Interviewer: The starting design is a nanobody against an archaeal K Homology domain-containing protein.

The target: MSSSGASDGRTSAASGSLVIPGDKISSDTSDRLGHGVMKLNGEMIATKLGYVVVKAGEISITPIHTAYFPRPGDLVIAYIEGMRSNIWFIDLNAPFNAILPMSLAPMKIDYGGTRDAMNVGTTILCRVQEVDEAHSSVVTMKGMGLRKVNSGFVDTIPPHLVGTISSGTNAIINQLKDASNCRIILGANGRIWVDGEPEGIRIVRNALAFVRDNEHSTDLAGAFASHLANGNGE

The nanobody: QVQLVESGGGLVQAGGSLRLSCAASGISSKFVDMAWYRQDPGKQRALVARIMSDGGTNYDDSVKGRFTISRDNAKNTVHLQMNSLKPEDTAVYYCNADDLLRRAEYWGQGTQVTVSS

Backbone model:
């Protein structure tokens, strides 16, 4: 998937644009410098990867946190990527390590039985229990609804959009559930489990593709509403 | 900084005992497996005993019944009690820490054990 909104660094980026460090930013000369912006040789330069925001006379960069940063309490969709005799190594869709100790598994495991219980490639619903100073985490499968996942499919959106599609009284994710009649679980790590009839799955896949294609939109909710109004059911 | 410092090695007569200790610093005791390995000249290091973060232990067959691995999580130390020593036990013994959460392995500098006949 490619983004067409990224700056190439040859023209000044405007408010709402995605920028990388070194990009020139166009702004009112009276704007104050906020987070992620510096002045170099009379020019406004981005110092962070993110979106240009001009607000109340201040220009700043809202960073993209493209990596998932685990936080205690997060519900995530994860994969088993390895094991020892007493733990599994967990892929959280993050550049940080994660483990599931056998004491936090959803079933009783004898020592050495980790592989037989859950092998590499198994999909799990789990919750982040603790995170250390290096962003490494321990997950648990003890709790309501935490389990191995044996049906449906898993798709992915940028983790920084999870809050956007799940917030508000008419959240995008709820609109998708209604339109598709699918069971949908959104992980904090940007992974989405979807289970339902083929036509509903098609609706969800199309909608998630739209979300990914518009990840740089400053008004994703509005863009999504227009997408639905203009016949996303095709 | 992770540091593993071994002590307790030395020269001992066959049938005697030694207690090796390894003090770990800069590393958590949680989700860290600790082990003792030995190295004979010209060979790769071989596992002698391991104590897992949950307390489980694993021993090489040649040392079962004679060696006991233990750990003190409060002091972040691991010990190898070596009883009924044989000349074949002569080797350099290394402390090993396998930090499961960080997926990183650390080694001490080694301590010489020499068992004379």
């Amino acid at each position: 998937m490619s983004s067409s909104g990224a700056s190439d660094g040859r023209t000044s980026a405007a408010s709402g644009s995605l920028v990388i460090p070194g990009d020139k930013i166009s702004s009112d000369t009276s704007d104050r410098l906020g987070h992620g912006v510096m002045k170099l040789n009379g020019e406004m330069i981005a110092t962070k990867l993110g979106y240009v925001v001009v607000k109340a006379g201040e220009i700043s960069i809202t960073p993209i946190h493209t990596a998932y940063f685990p936080r205690p309490g997060d519900l995530v969709i994860a994969y088993i990527e390895g094991m020892r005799s007493n733990i599994w190594f967990i892929d959280l869709n993050a550049p940080f390590n994660a483990i599931l100790p056998m004491s936090l598994a959803p079933m009783k495991i004898d020592y050495g039985g980790t592989r037989d219980a859950m092998n590499v490639g198994t999909t799990i619903l789990c919750r982040v229990q603790e995170v250390d100073e290096a962003h490494s985490s321990v997950v648990t499968m003890k709790g309501m609804g935490l389990r191995k996942v044996n049906s449906g499919f898993v798709d992915t959106i940028p983790p920084h959009l999870v809050g956007t599609i799940s917030s508000g009284t008419n959240a995008i994710i709820n609109q998708l559930k209604d339109a598709s009649n699918c069971r949908i679980i959104l992980g904090a790590n940007g992974r989405i489990w979807v289970d339902g009839e083929p036509e509903g799955i098609r609706i969800v896949r199309n909608a998630l593709a739209f979300v990914r294609d518009n990840e740089h939109s400053t008004d994703l909710a509005g863009a999504f509403a227009s997408h639905l109004a203009n016949g996303n059911g095709e | 900084q992770v540091q593993l410092v071994e002590s307790g090695g030395g020269l001992v007569q066959a049938g005697g005992s030694l207690r090796l200790s390894c003090a770990a610093s800069g590393i958590s005791s949680k989700f860290v497996d600790m082990a003792w390995y030995r190295q004979d000249p010209g060979k790769q290091r071989a596992l002698v005993a391991r104590i897992m973060s949950d307390g489980g232990t694993n021993y090489d067959d040649s040392v079962k019944g004679r060696f006991t691995i233990s750990r003190d999580n409060a002091k972040n130390t691991v010990h190898l009690q070596m009883n009924s020593l044989k000349p074949e036990d002569t080797a350099v013994y290394y402390c090993n820490a396998d930090d499961l959460l960080r997926r990183a392995e650390y080694w001490g500098q080694g301590t010489q054990v020499t068992v004379s006949s």

Numbering each chain sequentially, how does it sit?

Designer: It lies across the target's strands and nearby loops. In CDR1, Lys30 forms a salt bridge with target Glu130, and Phe31 rests on target Ile99, Pro101 and Val138. In CDR2, Met52 meets target Asn86 and Tyr111. CDR3 sets Leu100 and Leu101 against target Ile87 and Ile99, flanked by salt bridges. All structures and outcomes here come from computation, not from measurement.

Interviewer: What happens with aspartate 98 to glutamate and arginine 103 to valine?

Designer: Asp98 pairs with target Arg84, while Arg103 pairs with target Glu81 and lies against Phe89 and Asn97. Predicted binding is weaker, so the starting design stays. No reliable pose emerges. Valine cannot form a salt bridge, but either mutation could be responsible.

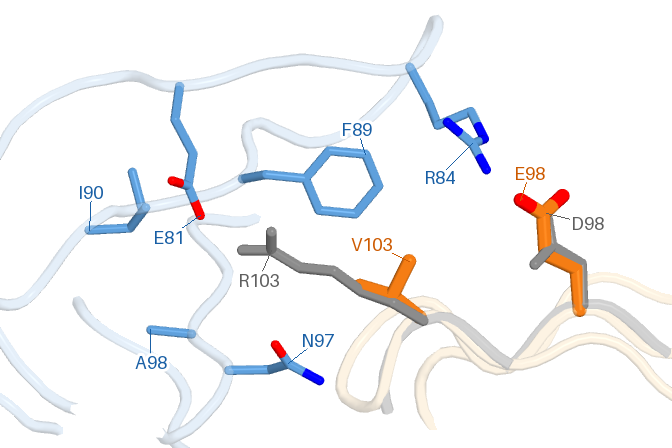
Arginine 103 to valine and aspartate 98 to glutamate, overlaid on the earlier pose, with old side chains gray, new ones orange, and target residues including Glu81 and Arg84 blue. Here and below, any dashes link polar atoms that lie close in one sampled model; the text counts only contacts that most of the models share.

Interviewer: And arginine 102 to histidine?

Designer: Arg102 makes a salt bridge with target Asp132. This variant outperforms in silico and becomes the current lead. His102 hydrogen-bonds to target Asp132, and its backbone takes over Leu101's bond to target Asn97. Leu100 also reaches target Phe89. The shorter side chain may help the loop settle.

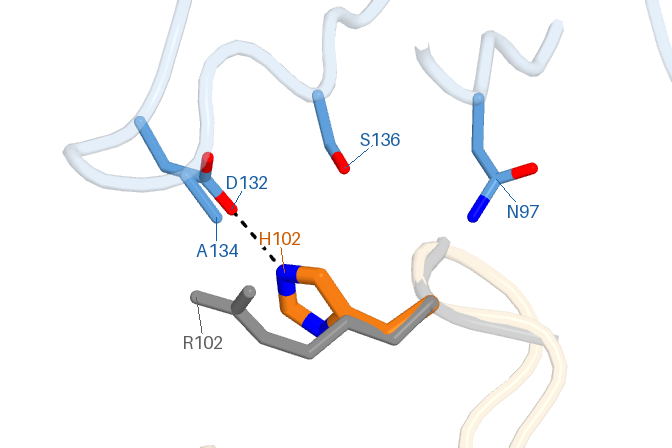
Arginine 102 to histidine, near target Asn97 and Asp132.

Interviewer: What about lysine 30 to glycine with aspartate 98 to tyrosine?

Designer: The original residues pair with target Glu130 and Arg84, respectively. Predicted binding is about the same, and neither mutation is kept. Both bridges disappear, and Tyr98 only grazes the target. New links may compensate: binder Asp33 pairs with target Arg84, and binder Ser53 hydrogen-bonds to target Asn86.

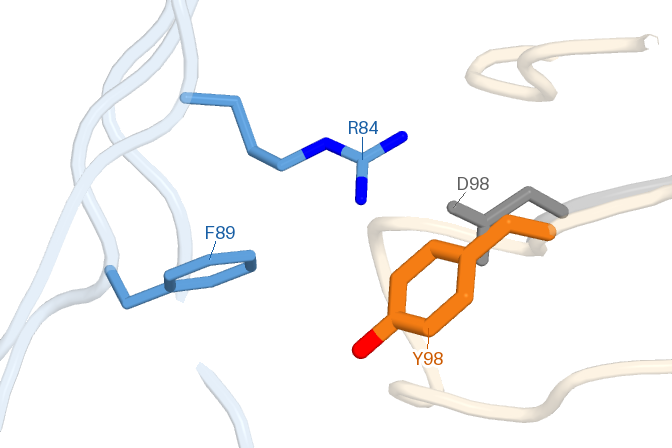
Aspartate 98 to tyrosine, near target Arg84 and Phe89.

Interviewer: Leucine 101 to lysine and histidine 102 to phenylalanine?

Designer: Leu101 touches target Ile99 and Ser136, and His102 bonds to target Asn97 and Asp132. The variant is far less likely to bind, by the model, and is dropped. It has no dependable pose. Charge beside a hydrophobic patch could hurt, as could a ring unable to hydrogen-bond.

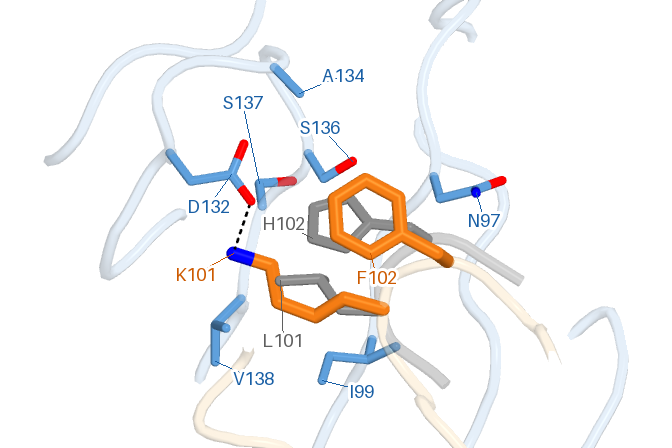
Leucine 101 to lysine and histidine 102 to phenylalanine, near target Ile99 and Asp132.

Interviewer: How about phenylalanine 31 to tyrosine and methionine 52 to leucine?

Designer: Phe31 covers target Ile99, Pro101 and Val138, while Met52 contacts target Tyr111. The pair is predicted to boost binding and joins the current lead. Tyr31 covers the same patch, Leu52 meets target Asn86 and Tyr111, and binder Asp54 gains packing and a hydrogen bond with that tyrosine. CDR2 may fit more snugly, though neither mutation can be credited alone.

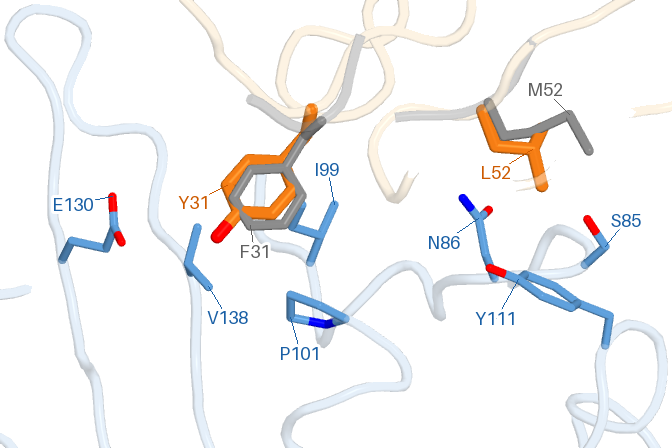
Phenylalanine 31 to tyrosine and methionine 52 to leucine, near target Pro101 and Tyr111.

Interviewer: Lysine 30 to asparagine with tyrosine 31 to leucine?

Designer: Lys30 pairs with target Glu130, and Tyr31 covers that hydrophobic patch. Predicted binding is much weaker, so both are discarded. The model cannot place this variant with confidence. Since losing Lys30 is tolerated in the glycine variant, the missing ring is the likelier cause.

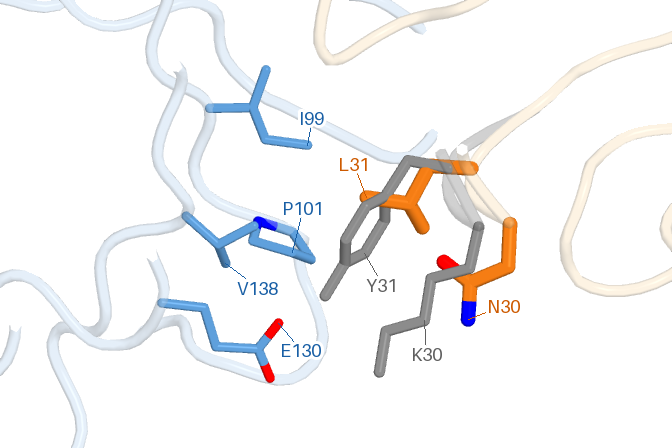
Tyrosine 31 to leucine and lysine 30 to asparagine, near target Pro101 and Glu130.

Interviewer: And leucine 100 to valine with glutamate 105 to glutamine?

Designer: Leu100 leans on target Arg84 and Ile87; Glu105 has no lasting contact. The variant performs similarly in silico, and the current lead stands. The pose shifts, with Val100 against target Ile87 and Phe89 and Gln105 still unengaged. A smaller hydrophobic residue apparently suffices.

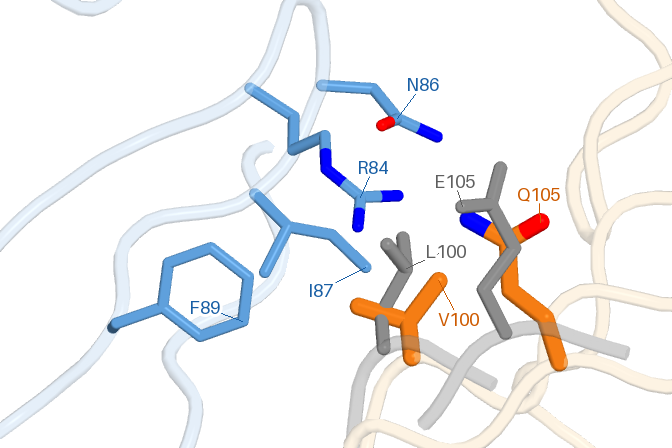
Leucine 100 to valine and glutamate 105 to glutamine, with target Ile87 and Phe89.

Interviewer: What of lysine 30 to asparagine, leucine 52 to valine and leucine 101 to isoleucine?

Designer: On the target, Lys30 meets Glu130, Leu52 meets Asn86 and Tyr111, and Leu101 meets Ile99 and Ser136. The combination is computed to be unfavorable and is set aside. Val52 and Ile101 retain those partners, but Asn30 loses the bridge and binder Asp54 leaves target Tyr111. Those losses may outweigh gains such as Ile101's backbone bond to target Asn97.

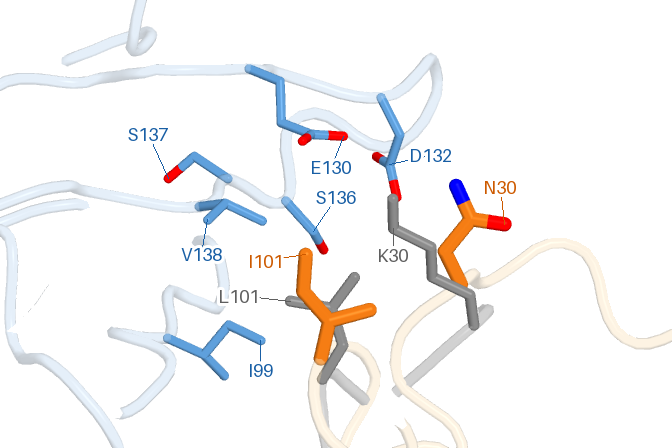
Leucine 101 to isoleucine and lysine 30 to asparagine, near target Ile99 and Glu130.

Interviewer: Valine 32 to serine, serine 53 to tyrosine and asparagine 58 to threonine?

Designer: Ser53 brushes target Asn86, and the others have no stable contact. This variant is more likely to bind, by the model, and all three enter the current lead. Tyr53 lies against target Asn86 and Ile87 and hydrogen-bonds to the Asn86 backbone. Binder Asp54 also bonds to that asparagine. Ser32 and Thr58 stay unengaged, so the tyrosine is a plausible, though unisolated, contributor.

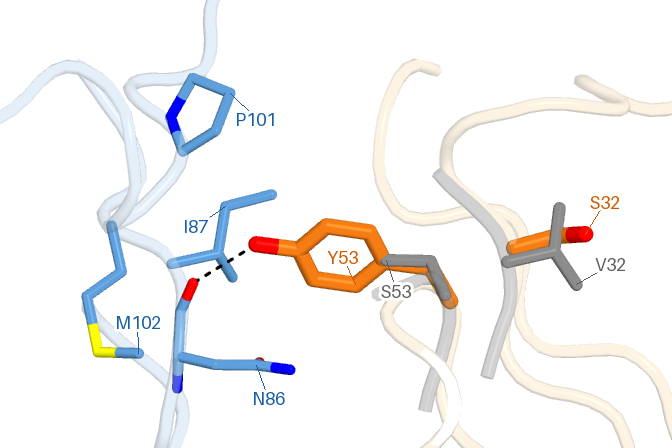
Serine 53 to tyrosine and valine 32 to serine, with target Asn86 and Ile87.

Interviewer: What does tyrosine 53 to glutamate do?

Designer: It replaces the ring on target Asn86 and Ile87. That is predicted to diminish binding sharply, so tyrosine stays. The pose moves, Glu53 scarcely reaches target Asn86, and binder Asp54 loses its bond there. A carboxylate probably cannot replace the ring's broad packing surface.

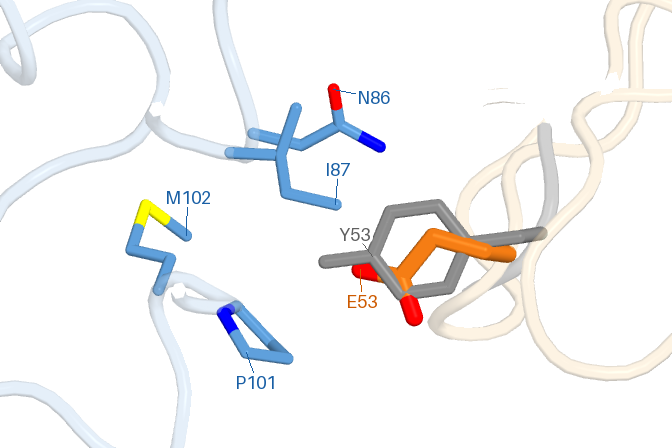
Tyrosine 53 to glutamate, near target Asn86 and Ile87.

Interviewer: Tyrosine 31 to glutamine, tyrosine 53 to asparagine and arginine 103 to serine?

Designer: The tyrosines cover the patches around target Pro101 and Ile87. Arg103 pairs with target Glu81 and bonds to the target backbone at Ile90 and Ala98. The variant underperforms badly in silico and is dropped. Without a trustworthy pose the cause is uncertain, but small polar groups presumably cannot replace so much packing.

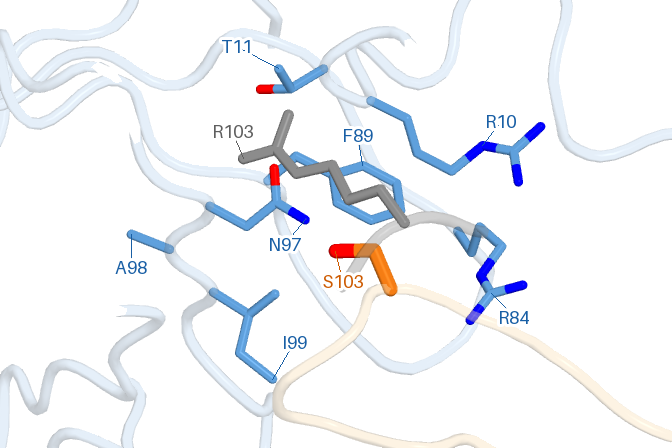
Arginine 103 to serine, near target Phe89, Asn97 and Ala98.

Interviewer: And threonine 57 to isoleucine?

Designer: Thr57 has no consistent target partner. Predicted binding is essentially unchanged, and threonine stays. Ile57 finds no partner either, which probably explains the tolerance.

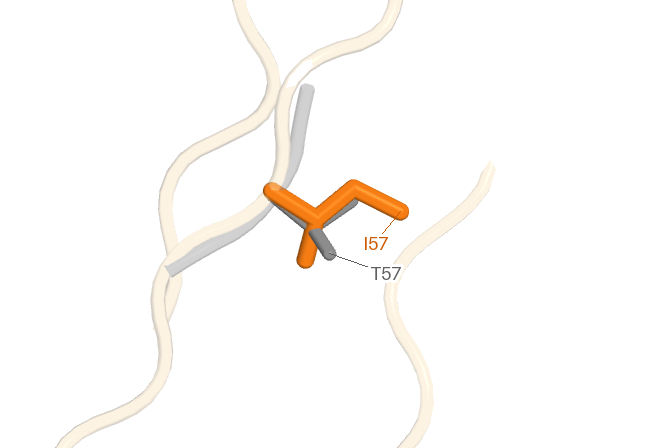
Threonine 57 to isoleucine, with no target residue close enough to draw.

Interviewer: How about aspartate 33 to asparagine with tyrosine 53 to threonine?

Designer: Asp33 just grazes target Arg84, while Tyr53 holds target Asn86 and Ile87. The pair is computed to be highly unfavorable and is not kept. Thr53 hydrogen-bonds to target Asn86 but lacks the packing, binder Asp54 loses its bond there, and Asn33 makes no regular contact. Losing either the ring or the charge could matter.

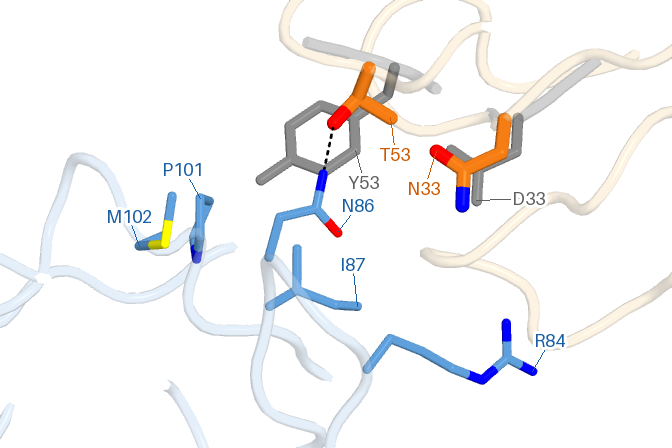
Tyrosine 53 to threonine and aspartate 33 to asparagine, near target Arg84 and Asn86.

Interviewer: Tyrosine 53 to histidine?

Designer: Again, the tyrosine's partners are target Asn86 and Ile87. Predicted binding is weaker, leaving the current lead in place. His53 still touches target Ile87 but loses Asn86. A smaller ring seems to do part of the job, consistent with a milder penalty than glutamate's.

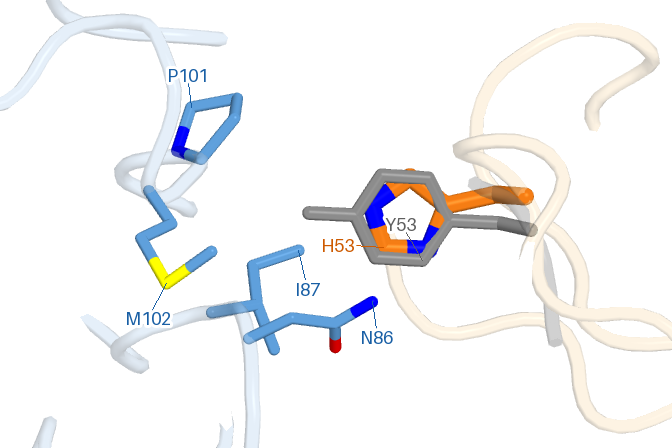
Tyrosine 53 to histidine, near target Asn86 and Ile87.

Interviewer: What about aspartate 33 to leucine?

Designer: Asp33 has only that glancing contact with target Arg84. By the model, the variant is much less likely to bind, so aspartate stays. Leu33 brushes target Asn86, while binder Tyr53 and Asp54 lose their hydrogen bonds to it. Asp33 may support CDR2's fit indirectly.

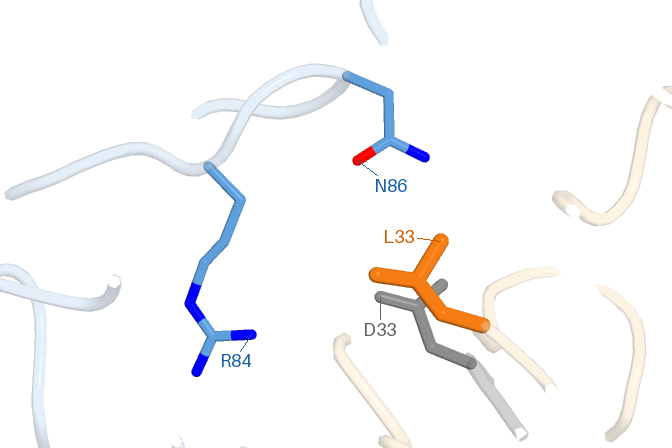
Aspartate 33 to leucine, near target Arg84 and Asn86.

Interviewer: And arginine 103 to lysine?

Designer: Arg103 pairs with target Glu81, lies along Gly9, Phe89 and Asn97, and hydrogen-bonds to Ile90, Asn97 and Ala98. The mutation is computed to be roughly neutral and is not adopted. Lys103 lacks those hydrogen bonds but keeps the bridge and most packing, suggesting that a long, positive side chain is what counts.

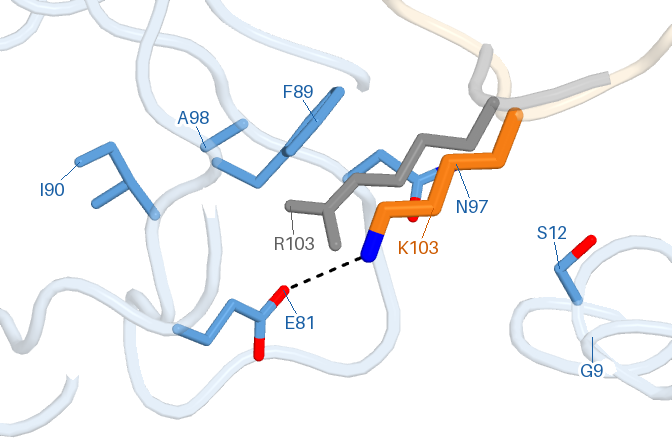
Arginine 103 to lysine, near target Glu81, Phe89 and Asn97.

Interviewer: Tyrosine 53 to arginine, leucine 101 to arginine and arginine 103 to histidine?

Designer: On the target, Tyr53 holds Asn86 and Ile87, Leu101 covers Ile99, Ser136 and Ser137, and Arg103 reaches Glu81. Predicted binding is far weaker, and none is kept. No convincing pose remains to explain it, though adding charge at packing sites and shortening residue 103 could both hurt.

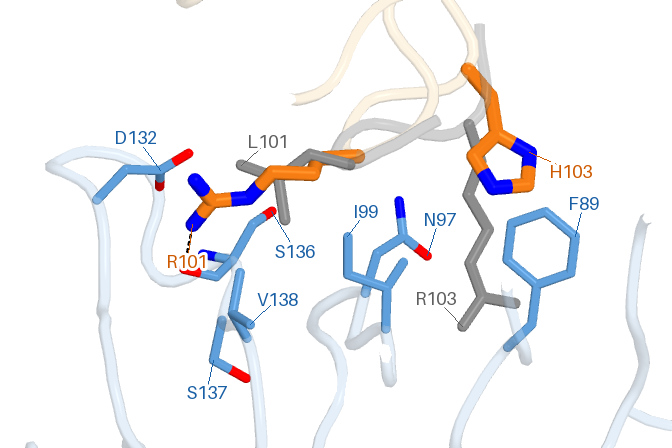
Leucine 101 to arginine and arginine 103 to histidine, near target Phe89 and Ile99.

Interviewer: Which design is best overall?

Designer: The current lead, carrying Tyr31, Ser32, Leu52, Tyr53, Thr58 and His102. It far outperforms the start in silico, with a confidently predicted interface.

Its sequence: QVQLVESGGGLVQAGGSLRLSCAASGISSKYSDMAWYRQDPGKQRALVARILYDGGTTYDDSVKGRFTISRDNAKNTVHLQMNSLKPEDTAVYYCNADDLLHRAEYWGQGTQVTVSS

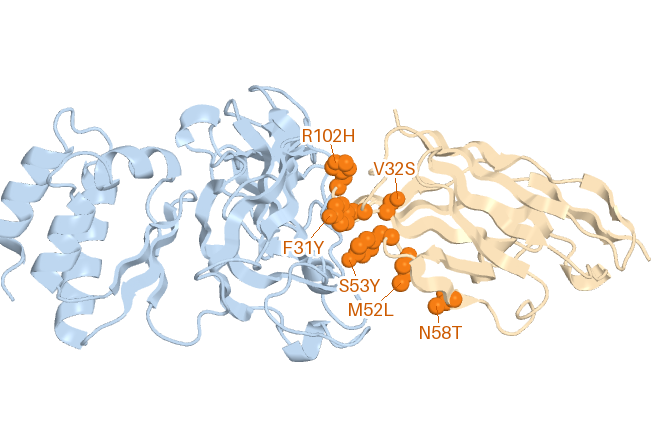
The final complex, with the target pale blue, the binder pale orange and side chains that differ from the start as orange spheres.

Interviewer: So what does this target want from a binder?

Designer: The predictions favor an aromatic ring at binder position 31, over target Ile99, Pro101 and Val138, and tyrosine at 53, against target Asn86 and Ile87. Beside it, Leu52 and Asp54 engage target Tyr111. In CDR3 they favor hydrophobic residues at 100 and 101, histidine at 102 for target Asp132, and arginine or lysine at 103 for target Glu81. Binder Asp98 pairs with target Arg10 and Arg84, though it appears replaceable in one combination.

They argue against removing the rings at 31 and 53, putting positive charge at 101 or shortening 103, although much of that evidence comes from combined mutations. They also favor keeping binder Asp33, despite how little of the target it touches.